A phenylalanine sat beside a proline on a loop of the target, a DUF6508 domain-containing protein from Oscillochloridaceae. A nearby tryptophan, several threonines and a few helical residues filled out the site, and the binder facing it was a nanobody of 113 residues. Every structure and binding effect described here was computed, not measured.

The target sequence: MISSPNEISLSQLDALLAFLPIFERPGYSFGEWQTQPGVFPYWSASPETSAFIHALHREGFITPFDWGAWPEEARRYTEGGATALATADLTTLRKLMTSYVRADRFTTGTLASLFQSGQITAVLRRLRQIRDAMGAQDQEGQ

The starting nanobody: DVQLQASGGGSVQAGGSLRLSCVASQNLLSFPMMGWYRQVPGSQRERVALIFRGGTYYAGSVEGRFTISRDNAKNSIYLQMNNLKPEDSAVYYCRALSLLWYWGQGTQVTVSS

Predicted starting complex, target first:
């Protein structure tokens, strides 16, 4: 298989989407905040949440791009939730997830908040719609 | 759009007290984590105090002297700073986490020996 830095295959998308049924389980715990006297809180991701974050990198979903004006765009998609995501294309979802991962490196608690709010699950649901449309286009090529 | 306004800075002599305030434009219950950071010019910002899920947390250098609190009716958090030392001189910032972190403008605290 030949892939460019900006292309992602159906199988790579499916590897990420395999986490969606897990994250959609009622009451699923994405991780736990750890607290103890005299120590600032830190977040410990669940095994599946950690595996998903690693898969984002392994499958090339996290991609370098110029942040430029993207902090405001990322905020708009995040505050708009599923409604804002309904029109997002694959490139937009990749930029959004990259923004979240990079922001978490500099600001503790960002990914914890986004997982626990359901925002990451909403991104995955939109990604599933895009993946399904890609598969339907291949069948139309007959 | 979230706005945070910090105030209450000023100049005091060592051993004195100050109370910083931070007013949020939105309901504080929408912020699971809020707190105070400080920065001395040329240095990185450091955490001073946080409120998280009803708990309060402090840097070791201020524990026992500073108290963070919140007033949900006024959408405000406070930092009561007692027994101030010259090394507490810095610009103090309030910050809040919702889905993403929000920052207030800083307020200068100057403690003279």
């Amino acid at each position: 298989m030949i892939s460019s830095p900006n292309e992602i295959s159906l199988s790579q998308l499916d590897a990420l989407l395999a986490f969606l049924p897990i994250f959609e389980r009622p009451g699923y715990s994405f991780g736990e905040w750890q607290t103890q006297p005299g120590v600032f809180p830190y977040w410990s991701a669940s095994p599946e949440t950690s595996a998903f974050i690693h898969a984002l990198h392994r499958e090339g979903f996290i991609t370098p791009f110029d942040w430029g004006a993207w902090p405001e765009e990322a905020r708009r998609y995040t505050e708009g939730g599923a409604t804002a995501l309904a029109t997002a294309d694959l490139t937009t979802l990749r930029k959004l997830m990259t923004s979240y991962v990079r922001a978490d490196r500099f600001t503790t608690g960002t990914l914890a908040s986004l997982f626990q709010s359901g925002q990451i699950t909403a991104v995955l649901r939109r990604l599933r719609q895009i993946r399904d449309a890609m598969g339907a286009q291949d069948q139309e090529g007959q | 759009d979230v706005q945070l306004q910090a105030s209450g800075g000023g100049s005091v002599q060592a051993g004195g007290s100050l109370r910083l305030s931070c007013v949020a434009s939105q309901n504080l219950l929408s912020f699971p984590m809020m707190g105070w950071y400080r920065q001395v010019p040329g240095s990185q910002r450091e955490r001073v105090a946080l409120i998280f899920r009803g708990g309060t947390y402090y840097a070791g250098s201020v524990e026992g002297r500073f108290t963070i609190s919140r007033d949900n009716a006024k959408n405000s958090i406070y930092l009561q700073m007692n027994n101030l030392k010259p090394e507490d001189s810095a610009v103090y910032y309030c910050r809040a986490l919702s889905l993403l972190w929000y920052w207030g403008q800083g307020t200068q605290v100057t403690v003279s020996s």

Numbering runs sequentially along each chain, with no antibody scheme. At the start, the binder's Arg47, Leu50, Tyr57 and Ala59 gathered around the target's Phe40, while Met33 and Phe52 met the target's Trp33. In the binder's CDR3 loop, Leu97, Leu100 and Tyr102 reached the target's Gly109, Thr78 and Arg75, respectively. A script chose the substitutions, and each candidate was built from and compared with the working design, the best one so far.

## Candidate 1: L50W and F52L

The predicted outcome of L50W with F52L was a loss of binding. In CDR2, the larger Trp50 kept hold of the target's Phe40 and also reached Pro41 and Thr108. But where Phe52 had lain against the target's Trp33, Thr35 and Pro41, leucine only grazed Pro41. The binder's Tyr102 also lost its hydrogen bond to the target's Arg75. Losing the flat ring at 52 may have outweighed the tryptophan's reach, and the starting design stayed.

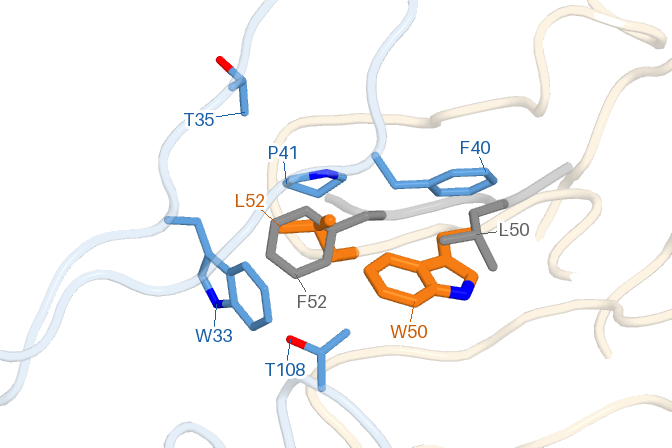
L50W and F52L near the target's Trp33, Phe40 and Pro41, with old side chains in gray, new ones in orange and target residues in blue. In every panel, a dashed line is a polar contact in that particular model; the text goes by what most predictions agree on, which may be fewer bonds.

## Candidate 2: Y57F

The Y57F variant was predicted to be far less able to bind, with no reliable placement on the target. The binder's Tyr57 had rested against the target's Thr35, Phe40 and Pro41. Phenylalanine kept the ring and dropped only the hydroxyl, which had shown no hydrogen bond to the target, so the contacts did not explain a loss this large.

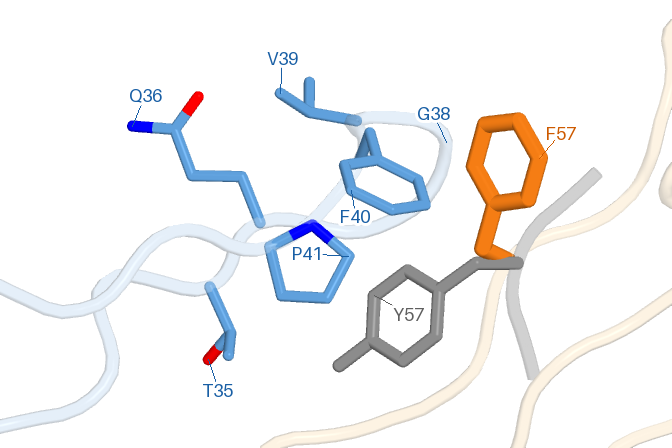
Y57F beside the target's Thr35, Phe40 and Pro41.

## Candidate 3: L99G and W101K

All told, the L99G and W101K variant was expected to bind much more weakly, and its position became uncertain. In CDR3, Leu99 had made no lasting target contact and Trp101 had only brushed the target's Arg75. Glycine may have loosened the loop, or lysine may have brought an unwelcome positive charge near that arginine.

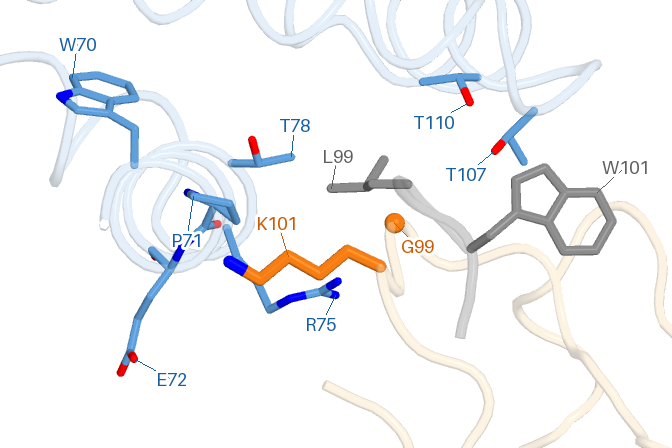
W101K and L99G, laid onto the earlier design's pose, near the target's Arg75, Thr78 and Thr107.

## Candidate 4: F52E, A59G and W101L

With F52E, A59G and W101L, modelled binding dropped sharply, and no dependable complex emerged. Glutamate put a charge where Phe52 had met the target's Trp33 and Pro41. Glycine removed the methyl group that touched the target's Phe40, and leucine replaced a large CDR3 ring. Any of these could have contributed.

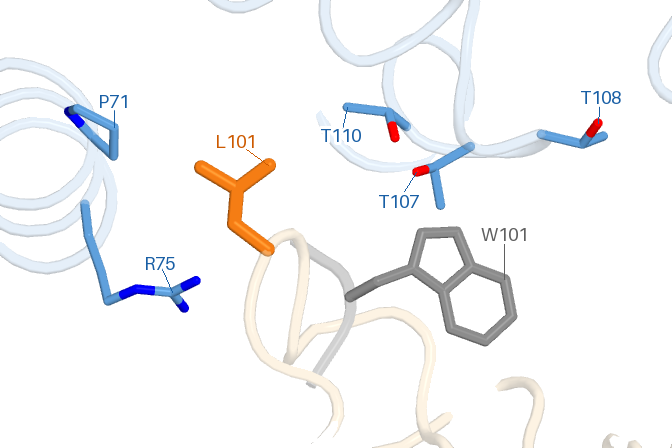
W101L, laid onto the earlier design's pose, near the target's Arg75, Thr107 and Thr108.

## Candidate 5: L50V, Y58F and L99F

The computed result of L50V, Y58F and L99F was weaker engagement. Val50 still touched the target's Phe40, though position 58 lost its faint contact there. Phe99 newly nestled among the target's Ala74, Arg75, Thr78, Tyr100 and Leu114. Meanwhile, the binder's Leu100 left the target's Thr78 and Tyr102 lost its hydrogen bond, so the new ring may have gained its place at its neighbors' expense.

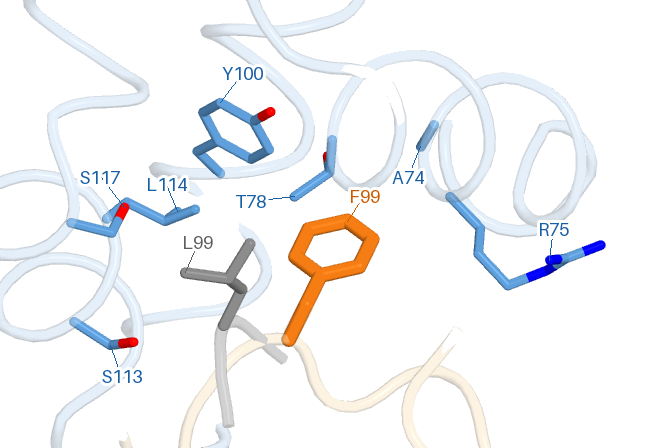
L99F among the target's Ala74, Arg75, Thr78, Tyr100 and Leu114.

## Candidate 6: F52I, Y57V and Y102D

F52I, Y57V and Y102D were predicted to leave the binder much less able to engage, and it could not be placed with confidence. The rings at 52 and 57, which had covered the target's Thr35 and Pro41, became smaller branched side chains. Aspartate could in principle pair with the target's Arg75, but it offered little of Tyr102's reach or surface.

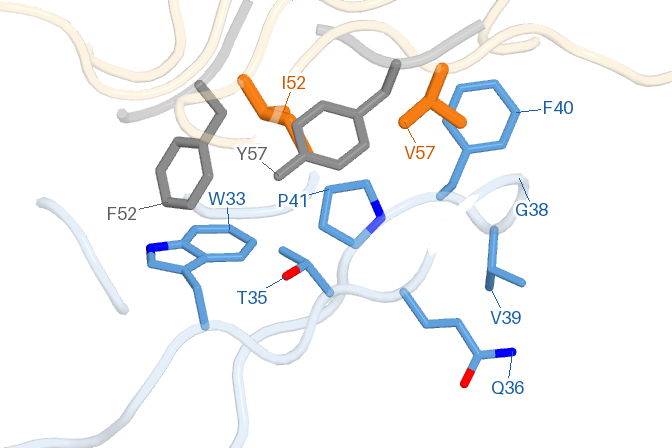
Y57V and F52I beside the target's Trp33, Thr35, Phe40 and Pro41.

## Candidate 7: R53M, Y57R and L99V

Overall, the R53M, Y57R and L99V variant bound far more weakly in the prediction, without a convincing pose. The binder's Arg53 had only skimmed the target's Trp33, and Leu99 had no regular partner. That made the loss of Tyr57 from the target's Phe40 and Pro41 the likeliest cause, though it was not isolated here.

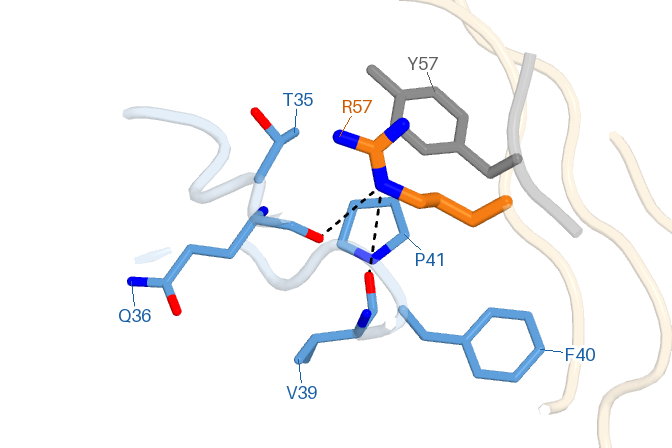
Y57R near the target's Thr35, Phe40 and Pro41.

## Candidate 8: F52V and L99H

F52V and L99H sent predicted binding down steeply and left the complex poorly defined. Valine was probably too short to span the target's Trp33, Thr35 and Pro41 as Phe52 had. A more polar histidine at 99 may also have disturbed CDR3.

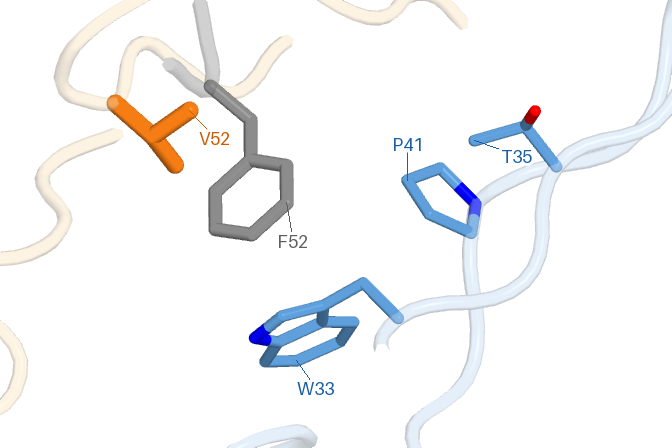
F52V facing the target's Trp33, Thr35 and Pro41.

## Candidate 9: L50V and Y102R

For L50V with Y102R, the modelled outcome was a loss. Val50 stayed against the target's Phe40. Arg102 formed a salt bridge with the target's Glu79, but sat close to the like-charged Arg75, which tyrosine had hydrogen-bonded. The binder shifted: its Leu97 gained the target's Ser113, while Phe52 left Trp33, Tyr57 left Pro41 and Ala59 left Phe40. The salt bridge apparently did not repay those costs.

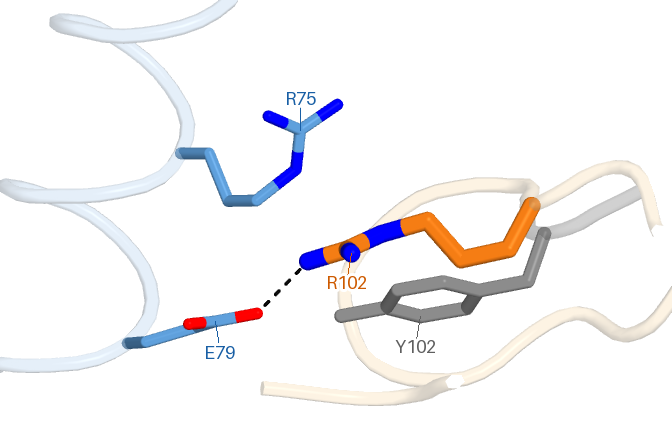
Y102R beside the target's Arg75 and Glu79.

## Candidate 10: Y58V and Y102W

The Y58V and Y102W variant was expected to be far poorer at binding, and no trustworthy arrangement appeared. Tryptophan added bulk at the target's Arg75 and lacked Tyr102's hydroxyl. The binder's Tyr58 had hardly met the target's Phe40, but its ring may have supported CDR2 in a way valine could not.

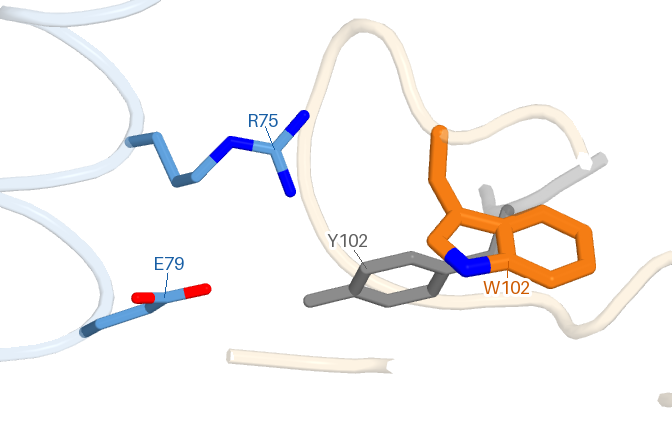
Y102W next to the target's Arg75 and Glu79.

## Candidate 11: R53K and G54D

Taken together, R53K and G54D gave much weaker computed binding and no settled pose. The binder's Arg53 had only a glancing contact with the target's Trp33, and Gly54 had no steady one, so the contacts offered little explanation. Glycine allows backbone angles that other residues resist, and the CDR2 turn may have needed it. The starting sequence was still the working design.

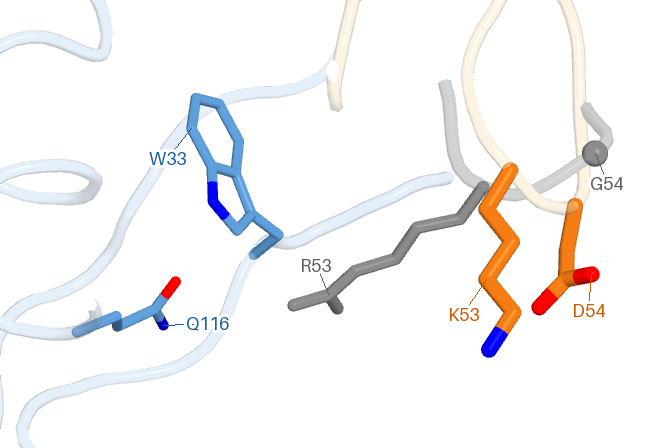
G54D and R53K, laid onto the earlier design's pose, near the target's Trp33 and Gln116.

## Candidate 12: P32L

With P32L, binding rose in the model. In CDR1, Pro32 had made no consistent target contact, whereas leucine settled against the target's Trp33. A nonpolar side chain suits that broad ring, which probably explained the gain, even though the binder's Tyr102 lost its hydrogen bond to Arg75. P32L entered the working design.

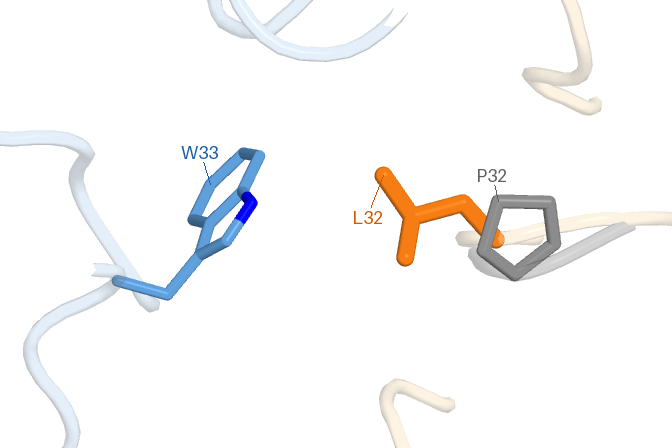
P32L beside the target's Trp33.

## Candidate 13: Y58F

The predicted outcome of Y58F was essentially no change. With or without its hydroxyl, the binder's ring only brushed the target's Phe40, so that group seemed to matter little. The working design kept Tyr58.

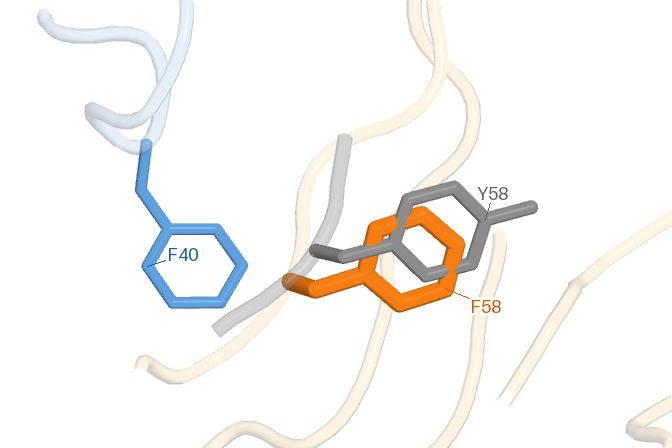
Y58F near the target's Phe40.

## Candidate 14: Y58F and R95S

Y58F with R95S was predicted to leave the binder better able to engage. Phe58 again just grazed the target's Phe40. At the base of CDR3, Arg95 had lightly touched the target's Thr107, and serine made no steady contact. Since Y58F alone had been neutral, R95S probably supplied the gain, perhaps by relieving crowding, though no new contact explained it. Both were carried forward.

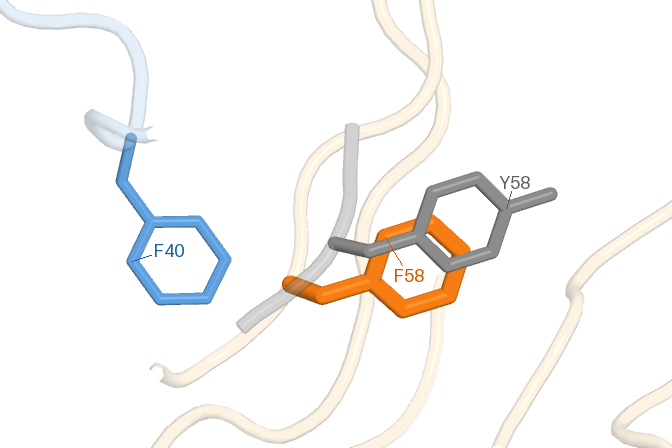
Y58F alongside the target's Phe40.

## Candidate 15: L50W, T56A and S98K

All told, the L50W, T56A and S98K variant was computed to bind more strongly. Trp50 extended from the target's Phe40 to Pro41 and Thr108, this time with Phe52 still in place. Position 56 stayed clear of the target. Lys98 gave up serine's backbone hydrogen bond to the target's Ser113 and only skimmed it, while the binder's Tyr102 gained contact with Arg75. The tryptophan's wider coverage was a plausible cause, but it was not tested alone. All three joined the working design.

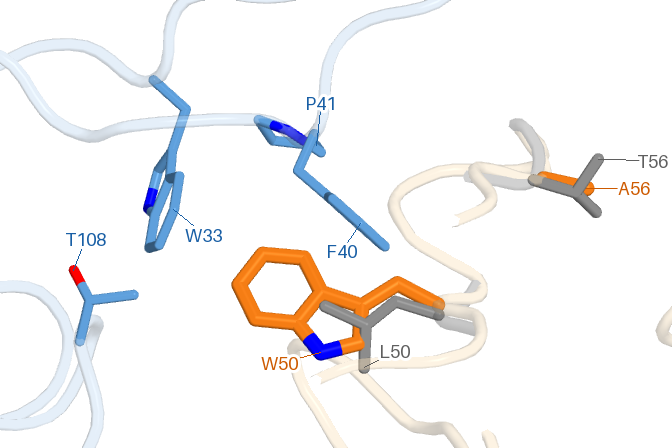
L50W and T56A near the target's Trp33, Phe40, Pro41 and Thr108.

## Candidate 16: S30I

With S30I, modelled binding held about steady. Neither serine nor isoleucine at this CDR1 position made lasting contact with the target, so the added bulk apparently found no partner. Ser30 stayed.

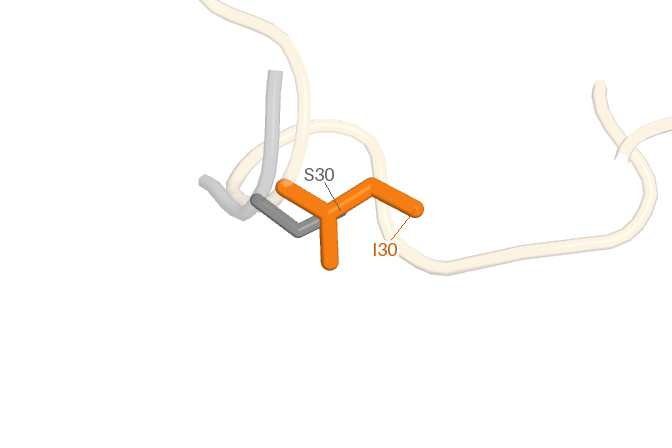
S30I, with no target residue close enough to be drawn.

## What the target favored

The best design was candidate 15, carrying P32L, L50W, T56A, Y58F, R95S and S98K. It was predicted to bind far better than the start, with a confidently modelled interface.

Its sequence: DVQLQASGGGSVQAGGSLRLSCVASQNLLSFLMMGWYRQVPGSQRERVAWIFRGGAYFAGSVEGRFTISRDNAKNSIYLQMNNLKPEDSAVYYCSALKLLWYWGQGTQVTVSS

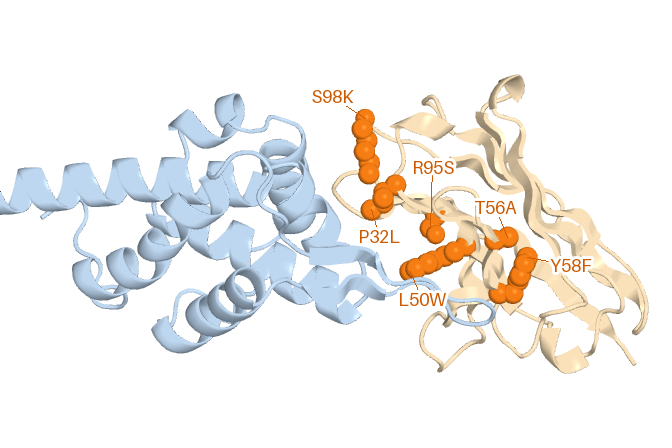
The final complex, with the target in pale blue, the binder in pale orange and side chains that differ from the start as orange spheres.

The predictions favored broad, largely nonpolar cover for the target's Trp33, Phe40 and Pro41. The binder's Leu32, Met33 and Phe52 met the tryptophan, while Trp50 and Tyr57 lay against both Phe40 and Pro41. Tyr57 did not tolerate even phenylalanine, and every candidate that replaced Phe52 fared worse, though always with other substitutions present.

Across the rest of the site, the final model favored CDR3 leucines at 97, 99 and 100 against the target's helical surface, including Thr78, Ser113 and Leu114. The binder's Trp101 rested on the target's Thr107 and hydrogen-bonded to the backbone of Thr108, and Tyr102 hydrogen-bonded to both Arg75 and Glu79. A small residue seemed preferable at binder position 95, while positions 30 and 58 accepted the single substitutions tried.

The predictions argued against shrinking the binder's rings at 52 and 57, placing positive charge near the target's Arg75 or altering the CDR2 turn at 53 and 54, although that evidence came from combined substitutions. New contacts were not favored when they came at the price of established ones.